Mutating a helical minibinder against a polyhydroxyalkanoic acid system protein

The site posed the problem of covering a broad hydrophobic surface while accommodating the charges at its rim. The target was a polyhydroxyalkanoic acid system protein from Planctomycetia, possibly a single domain of it. All structures and binding outcomes here were computed predictions, with no measured affinities behind them.

Target sequence: MPTLSFAVDHTLSQDEVISRLKNESDVLRGALDSHVQGVEEVWQDHELQFRFTAFGMAVKGELRVEPTEVRTTAVVPLAAMLFKGTIEEKVRSRLVELLKP

Starting binder, 84 residues: MIERLKKIIAYKEALIPALERGIAYNQKKLDKVKKDNDVDDPKSKKKIFDLTFTLQALGTQAFITLLDNVLTKEELAKAIAASN

A model of the two together, with the target as the first chain:
Amino acid sequence: MPTLSFAVDHTLSQDEVISRLKNESDVLRGALDSHVQGVEEVWQDHELQFRFTAFGMAVKGELRVEPTEVRTTAVVPLAAMLFKGTIEEKVRSRLVELLKP
Amino acid sequence: MIERLKKIIAYKEALIPALERGIAYNQKKLDKVKKDNDVDDPKSKKKIFDLTFTLQALGTQAFITLLDNVLTKEELAKAIAASN
Repeated sequence: MPTLSFAVDHTLSQDEVISRLKNESDVLRGALDSHVQGVEEVWQDHELQFRFTAFGMAVKGELRVEPTEVRTTAVVPLAAMLFKGTIEEKVRSRLVELLKP
Repeated sequence: MIERLKKIIAYKEALIPALERGIAYNQKKLDKVKKDNDVDDPKSKKKIFDLTFTLQALGTQAFITLLDNVLTKEELAKAIAASN
């Protein structure tokens, strides 16, 4: 299955980034509610392993909080690559906003 | 700006169930193909692949639409708060 990868710069502490990501995850879980199933999120140090299913689309991946950037890699269904540019722009834009000082 | 955001939300809220209906329709077709055919036959394999790809594309589009709508609702809430 194909992968999506990107990185977003930040100027925060790694702990502050993790705190914001956990809060955003809680907000999204509430908002997405019944549309997302099988949500698993496991933090280990500064790395998140995540997976979920939505609209029959299975996604899994990892996110790592580095001192000056956040790196994300996600394994997605082949057809999701038709939307690669849109997905990357939307996720990147949200992360930039979330990580503003 | 508040009225524009409300229109965007309404459009996307209508789009999500339309995409869900498309997913349901194609899922029924896929299930029927798998039930009615030898799934190892090359012609059946192509049809199964094409339907699976369509389902994944519709599902991806539905998910993107849903996420966009969550973000637009956040923008609307901020715009309303700023106008009060």

The binder's second helix ran along the target's Leu78, Ala79, Phe83, Met57, Phe55 and Leu32, with Asp68 and Glu74 forming salt bridges to target Lys90 and Arg94. Its first helix also met target Phe55. Every mutation was made in the binder, and each design was compared with the parent sequence, the best so far.

1. Gln56Ile, Ile64Glu and Asp68Trp altered the second helix. Gln56 had touched target Pro77 and hydrogen-bonded to the Ala79 backbone, Ile64 had lain against target Phe83, Thr86, Ile87 and Lys90, and Asp68 had paired with that lysine. The predicted outcome for target engagement was a large loss. No reliable binding geometry emerged. Burying a carboxylate while removing a salt bridge was plausibly costly, but no mutation was isolated.

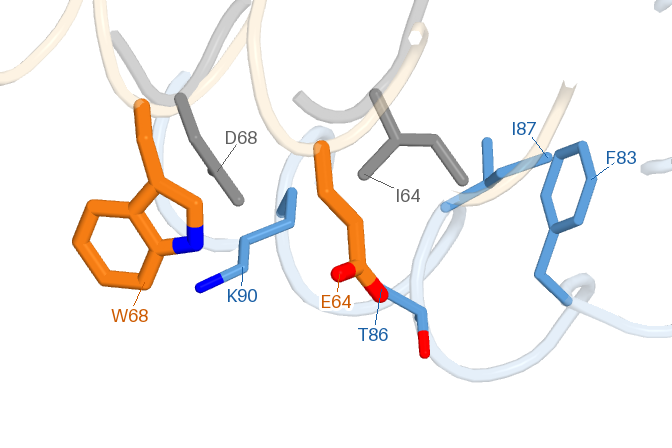
Ile64Glu and Asp68Trp near target Phe83, Thr86, Ile87 and Lys90, with old side chains gray, new ones orange and target residues blue. Each close-up shows one of several predicted models, with close polar atoms joined by dashes; the text counts only contacts that most of the models share.

2. Ala57Gly, Leu66Ile and Glu74Lys came next. Ala57 had grazed target Ala79, Leu82 and Phe83, Leu66 had contacted target Leu32, His35 and Phe55, and Glu74 had paired with target Arg94. Together they weakened predicted affinity. Ile66 exchanged target His35 for Ala31, Lys74 paired with target Glu24 instead, and Gly57 remained peripheral. Glycine and β-branched isoleucine may have suited the helix less well.

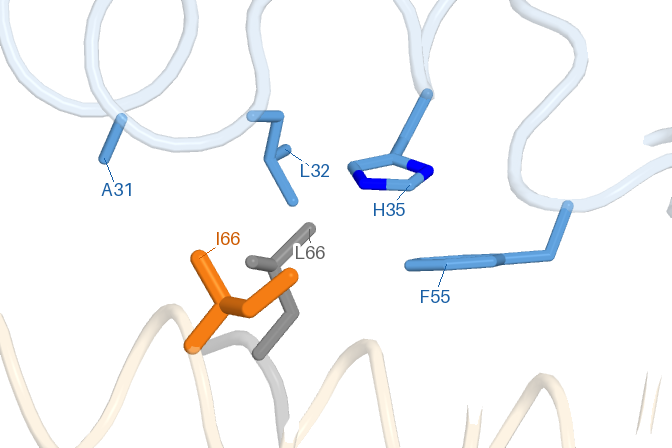
Leu66Ile with target Ala31, Leu32, His35 and Phe55.

3. Glu74Tyr removed the carboxylate facing target Arg94. Afterward, the binder showed parity in predicted affinity with the parent sequence. Tyr74 rested against target Val27 and Arg94 and hydrogen-bonded to Glu24, while binder Lys78 paired with target Glu97. These contacts may have offset the missing salt bridge. The starting sequence remained the parent.

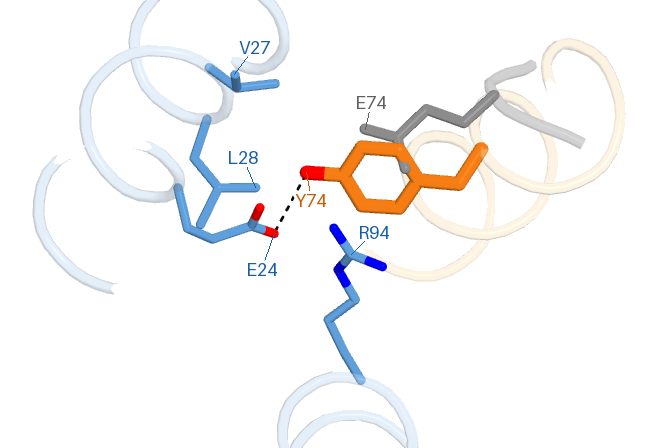
Glu74Tyr with target Glu24, Val27, Leu28 and Arg94.

4. Phe53Val, Ala62Val and Glu74Asp changed residues that had touched, respectively, the target's Leu78–Ala79–Leu82 patch, Phe55 and Arg94. The computed outcome was a large loss of engagement. Val62 still met Phe55 and Asp74 kept the salt bridge, but Val53 only brushed Ala79. Uncovering the hydrophobic patch was a likely cause, though not separately tested.

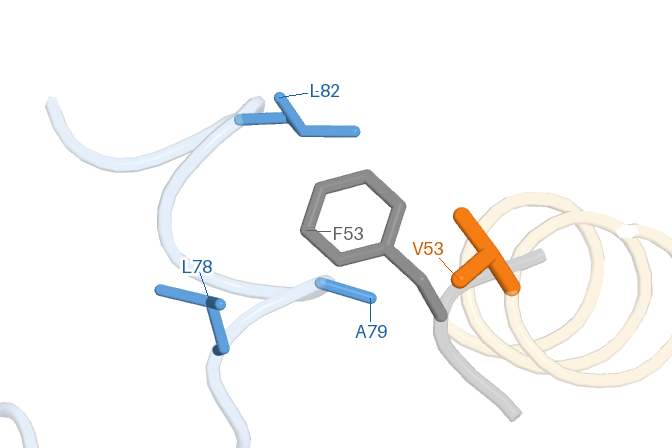
Phe53Val with target Leu78, Ala79 and Leu82.

5. Gly59Gln added a side chain where the second helix had only skimmed target Phe55. It improved predicted affinity. Gln59 lay against target Phe55 and Met57 and hydrogen-bonded to the Phe55 backbone, although binder Gln56 lost its hydrogen bond and binder Phe63 slipped off Met57. Filling the gap, and perhaps steadying the helix, probably helped. This design became the parent sequence.

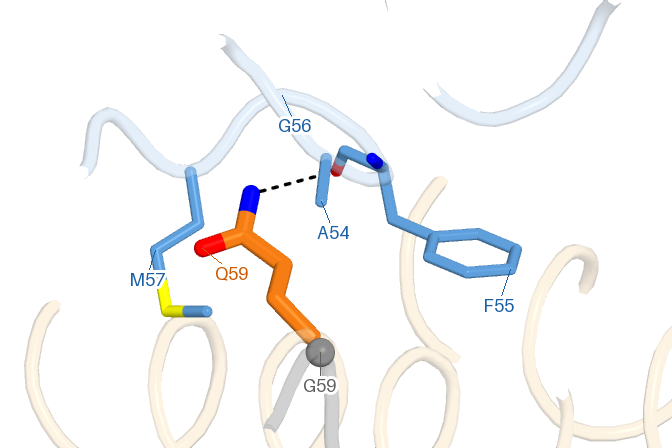
Gly59Gln with target Ala54, Phe55, Gly56 and Met57.

6. Gln59Leu, Gln61Met and Phe63Trp were combined. Gln59 had engaged target Phe55 and Met57, Gln61 had touched target Phe83, and Phe63 had sat among target Val36, Phe52, Ala54 and Phe55. The binder then showed a large loss in predicted affinity. Leu59 lacked the hydrogen bond, Met61 kept Phe83, and Trp63 additionally reached target Leu32. Binder Ile16, Thr60 and Leu67 each lost contact with a target partner, suggesting that the indole crowded the interface.

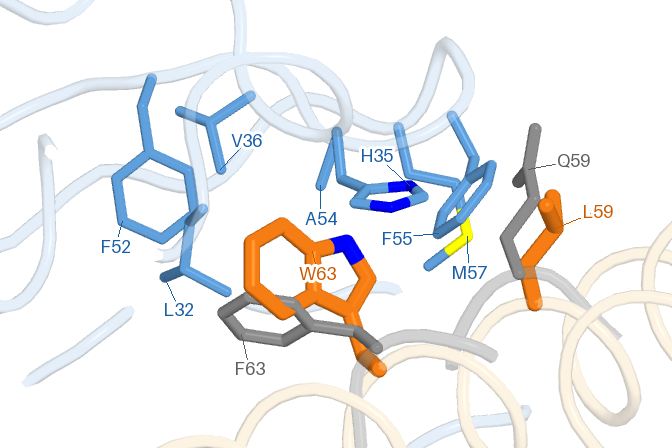
Phe63Trp and Gln59Leu with target Leu32, His35, Val36, Phe52, Ala54, Phe55 and Met57.

7. Phe53Tyr, Gln56Ser and Phe63Asp changed the residues covering the target's Leu78 patch, Pro77 and the pocket around Phe52. The outcome for modelled engagement was a large loss. The complex could not be placed with confidence. A charge in that nonpolar pocket was the most plausible culprit.

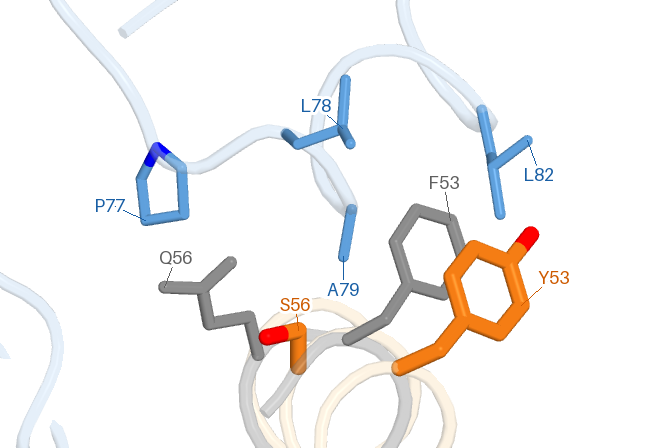
Phe53Tyr and Gln56Ser with target Pro77, Leu78, Ala79 and Leu82.

8. Leu67Trp enlarged a second-helix residue that had contacted target Leu32. It left predicted affinity about as it was. Trp67 lay against target Leu28, Lys90 and Arg94 instead, apparently trading one contact surface for another. Leu67 was retained.

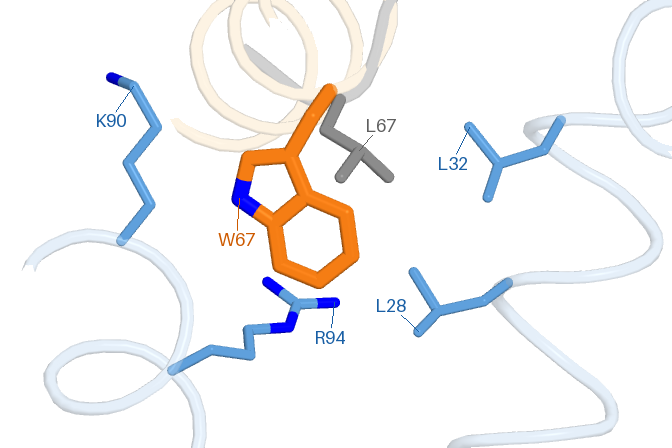
Leu67Trp with target Leu28, Leu32, Lys90 and Arg94.

9. Lys12Tyr, Phe63Leu and Leu71Met spanned both helices. Lys12 had made no lasting target contact, Phe63 had occupied the pocket beside target Phe55, and Leu71 had touched target Arg94. After these mutations, the binder showed a gain in predicted affinity over the parent sequence. Tyr12 stayed off the target, Leu63 kept only target Ala54 and Phe55, and Met71 still met Arg94. The contacts did not explain the gain, and no single mutation could be credited. All three were carried into the new parent.

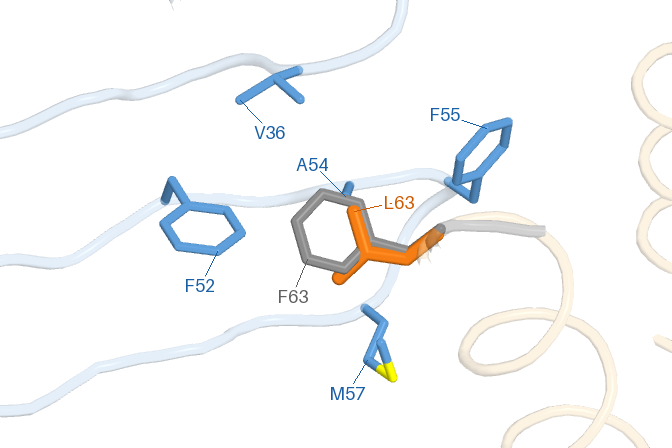
Phe63Leu with target Val36, Phe52, Ala54, Phe55 and Met57.

10. Ala57Tyr put a ring where alanine had just reached target Ala79, Leu82 and Phe83. The predicted outcome for engagement was essentially no change. Tyr57 made fuller contact with Leu82 and Phe83, but extra coverage at this edge seemed to add little. Ala57 stayed.

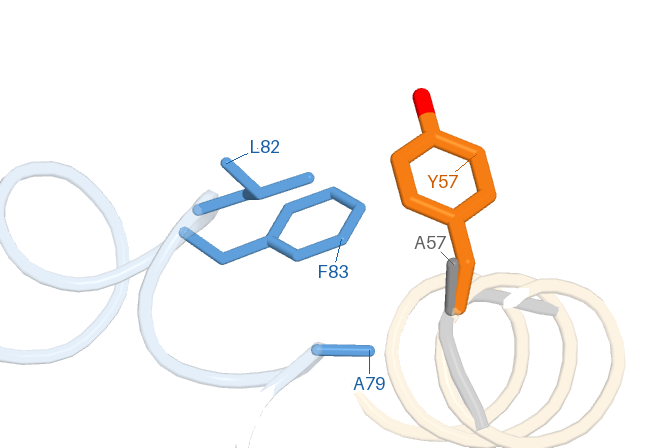
Ala57Tyr with target Ala79, Leu82 and Phe83.

11. Met71Phe replaced the flexible side chain lying along target Arg94. Computed affinity was left about the same. Phe71 touched the same arginine, suggesting that either nonpolar shape served. Met71 was kept.

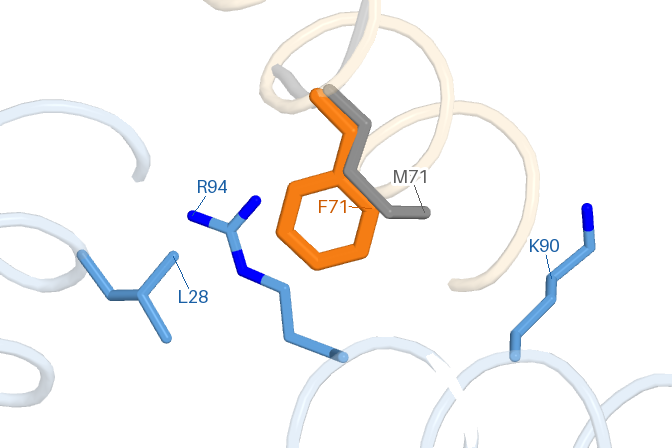
Met71Phe with target Leu28, Lys90 and Arg94.

12. Asp40Asn, in a loop, and Lys47Thr, in the second helix, changed residues with no persistent target contact, while Gln56Glu changed the neighbor of target Pro77. The binder then showed parity with the parent in predicted affinity. Asn40 and Thr47 stayed clear and Glu56 still touched Pro77, probably with its charge exposed to water. None was adopted.

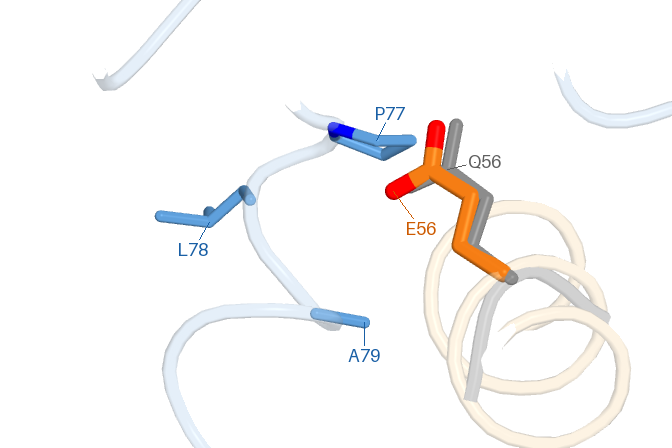
Gln56Glu with target Pro77, Leu78 and Ala79.

13. Val70Asp introduced a charge where valine had met target Ala31. The outcome for modelled engagement was no appreciable change. Asp70 formed a salt bridge with target Arg94 and binder Lys78 paired with target Glu97, but binder Glu74 came near the like-charged target Glu24. Gains and penalties may have cancelled, and Val70 remained.

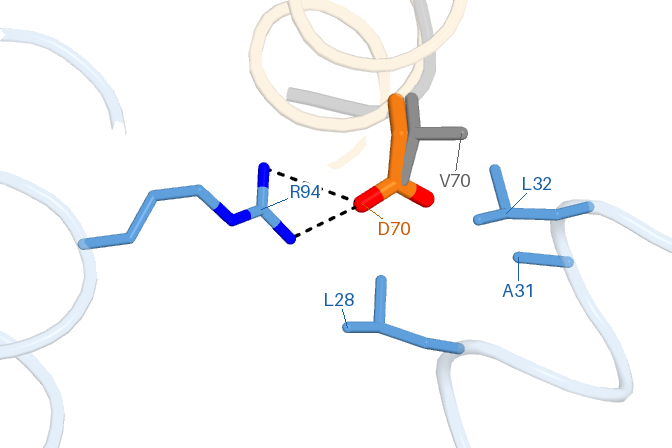
Val70Asp with target Leu28, Ala31, Leu32 and Arg94.

14. Glu20Arg, in the first helix, joined Ala62Met and Leu63His. All three original residues had contacted target Phe55, and Leu63 also Ala54. The set greatly weakened predicted affinity. No dependable bound arrangement was found. Added bulk and polarity around Phe55 probably disrupted its enclosure, though individual effects were unresolved.

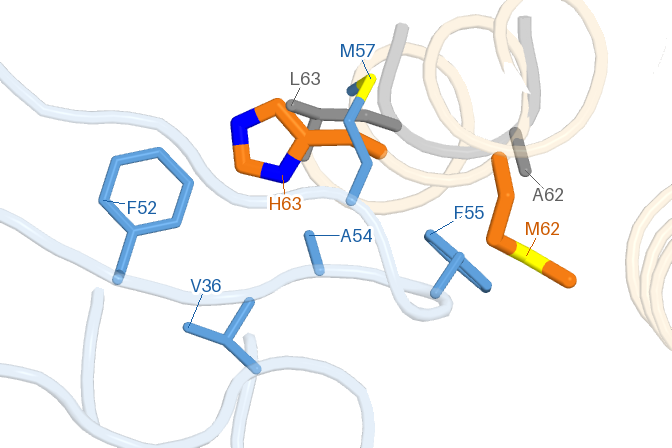
Leu63His and Ala62Met, superimposed on the parent's pose, with target Val36, Phe52, Ala54, Phe55 and Met57.

15. Phe53Tyr alone added a hydroxyl to the ring covering target Leu78, Ala79 and Leu82. Afterward, predicted affinity was on a par with the parent's. Tyr53 preserved those contacts, which argued against this mutation having caused the loss in design 7. Phe53 was kept.

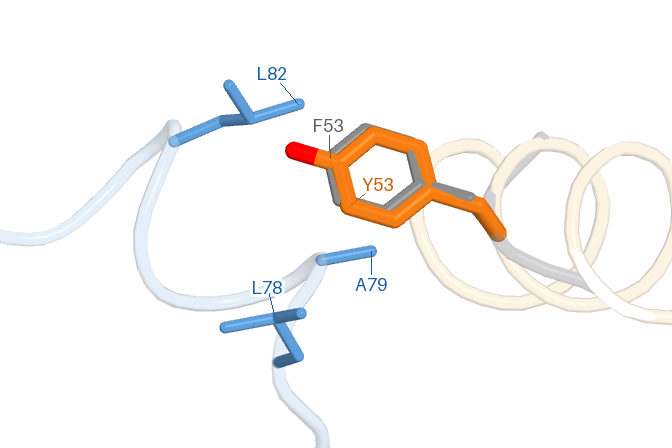
Phe53Tyr with target Leu78, Ala79 and Leu82.

16. Gln59Trp enlarged the residue that touched target Phe55 and Met57 and hydrogen-bonded to the Phe55 backbone. The predicted outcome was a loss of engagement. Trp59 kept these interactions and added target Gly56, and binder Gln56 regained its bond to target Ala79. However, binder Thr60 left target Met57, and binder Leu63 left target Ala54 and Phe55. The indole likely held its neighbors away from the surface.

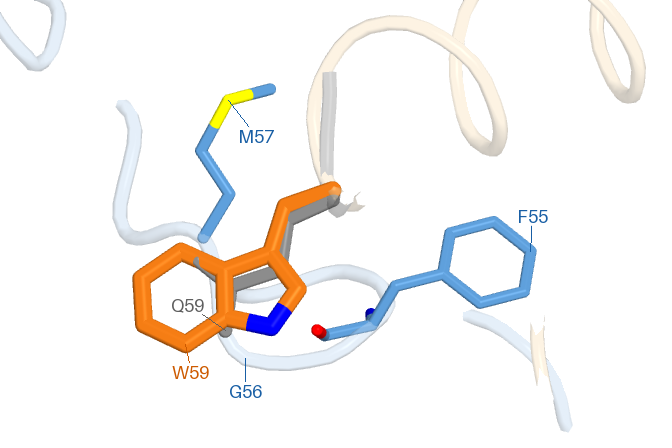
Gln59Trp with target Phe55, Gly56 and Met57.

17. Phe53Tyr, Leu55Ile and Gln59Ala were combined. Phe53 had covered the target's Leu78 patch, Leu55 had no regular target partner, and Gln59 had engaged target Phe55 and Met57. Predicted affinity stayed about as it was. Tyr53 held the patch, Ile55 remained uninvolved, and binder Leu63 reached target Phe52. Ala59 kept both partners without the hydrogen bond, suggesting that replacing glycine mattered more than the bond itself. The parent was unchanged.

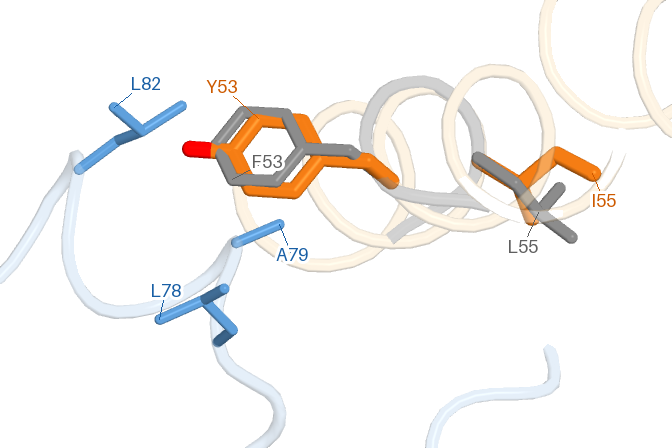
Phe53Tyr and Leu55Ile, drawn with target Leu78, Ala79 and Leu82.

The best design overall was design 9, carrying Lys12Tyr, Gly59Gln, Phe63Leu and Leu71Met. It was predicted to bind better than the starting binder, with a confidently modelled interface.

Final sequence: MIERLKKIIAYYEALIPALERGIAYNQKKLDKVKKDNDVDDPKSKKKIFDLTFTLQALQTQALITLLDNVMTKEELAKAIAASN

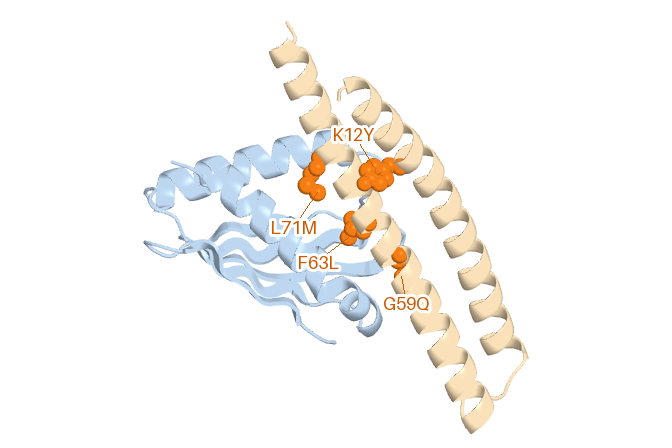
The final complex, with target pale blue, binder pale orange and side chains differing from the start as orange spheres.

The predictions favored a close, uncrowded fit around target Phe55 and Met57, provided by binder Ile16, Glu20, Gln59, Thr60, Ala62, Leu63 and Leu66. Position 59 suited glutamine, and apparently alanine, better than glycine or tryptophan. Position 63 accommodated leucine or phenylalanine. Tryptophan, aspartate or histidine there, and larger residues at 62, appeared only in poorly predicted combinations.

Elsewhere, the predictions favored phenylalanine or tyrosine at 53 over the target's Leu78 patch. They were also consistent with keeping hydrophobic Ile64 against target Phe83 and Ile87, and Asp68 beside target Lys90, though neither was tested alone. Positions 57, 67, 70, 71 and 74 tolerated substitutions, but new contacts there brought no predicted gain. The main things to avoid appeared to be charge in the hydrophobic center, loss of the ring at 53, and bulk that displaced neighboring side chains from the target.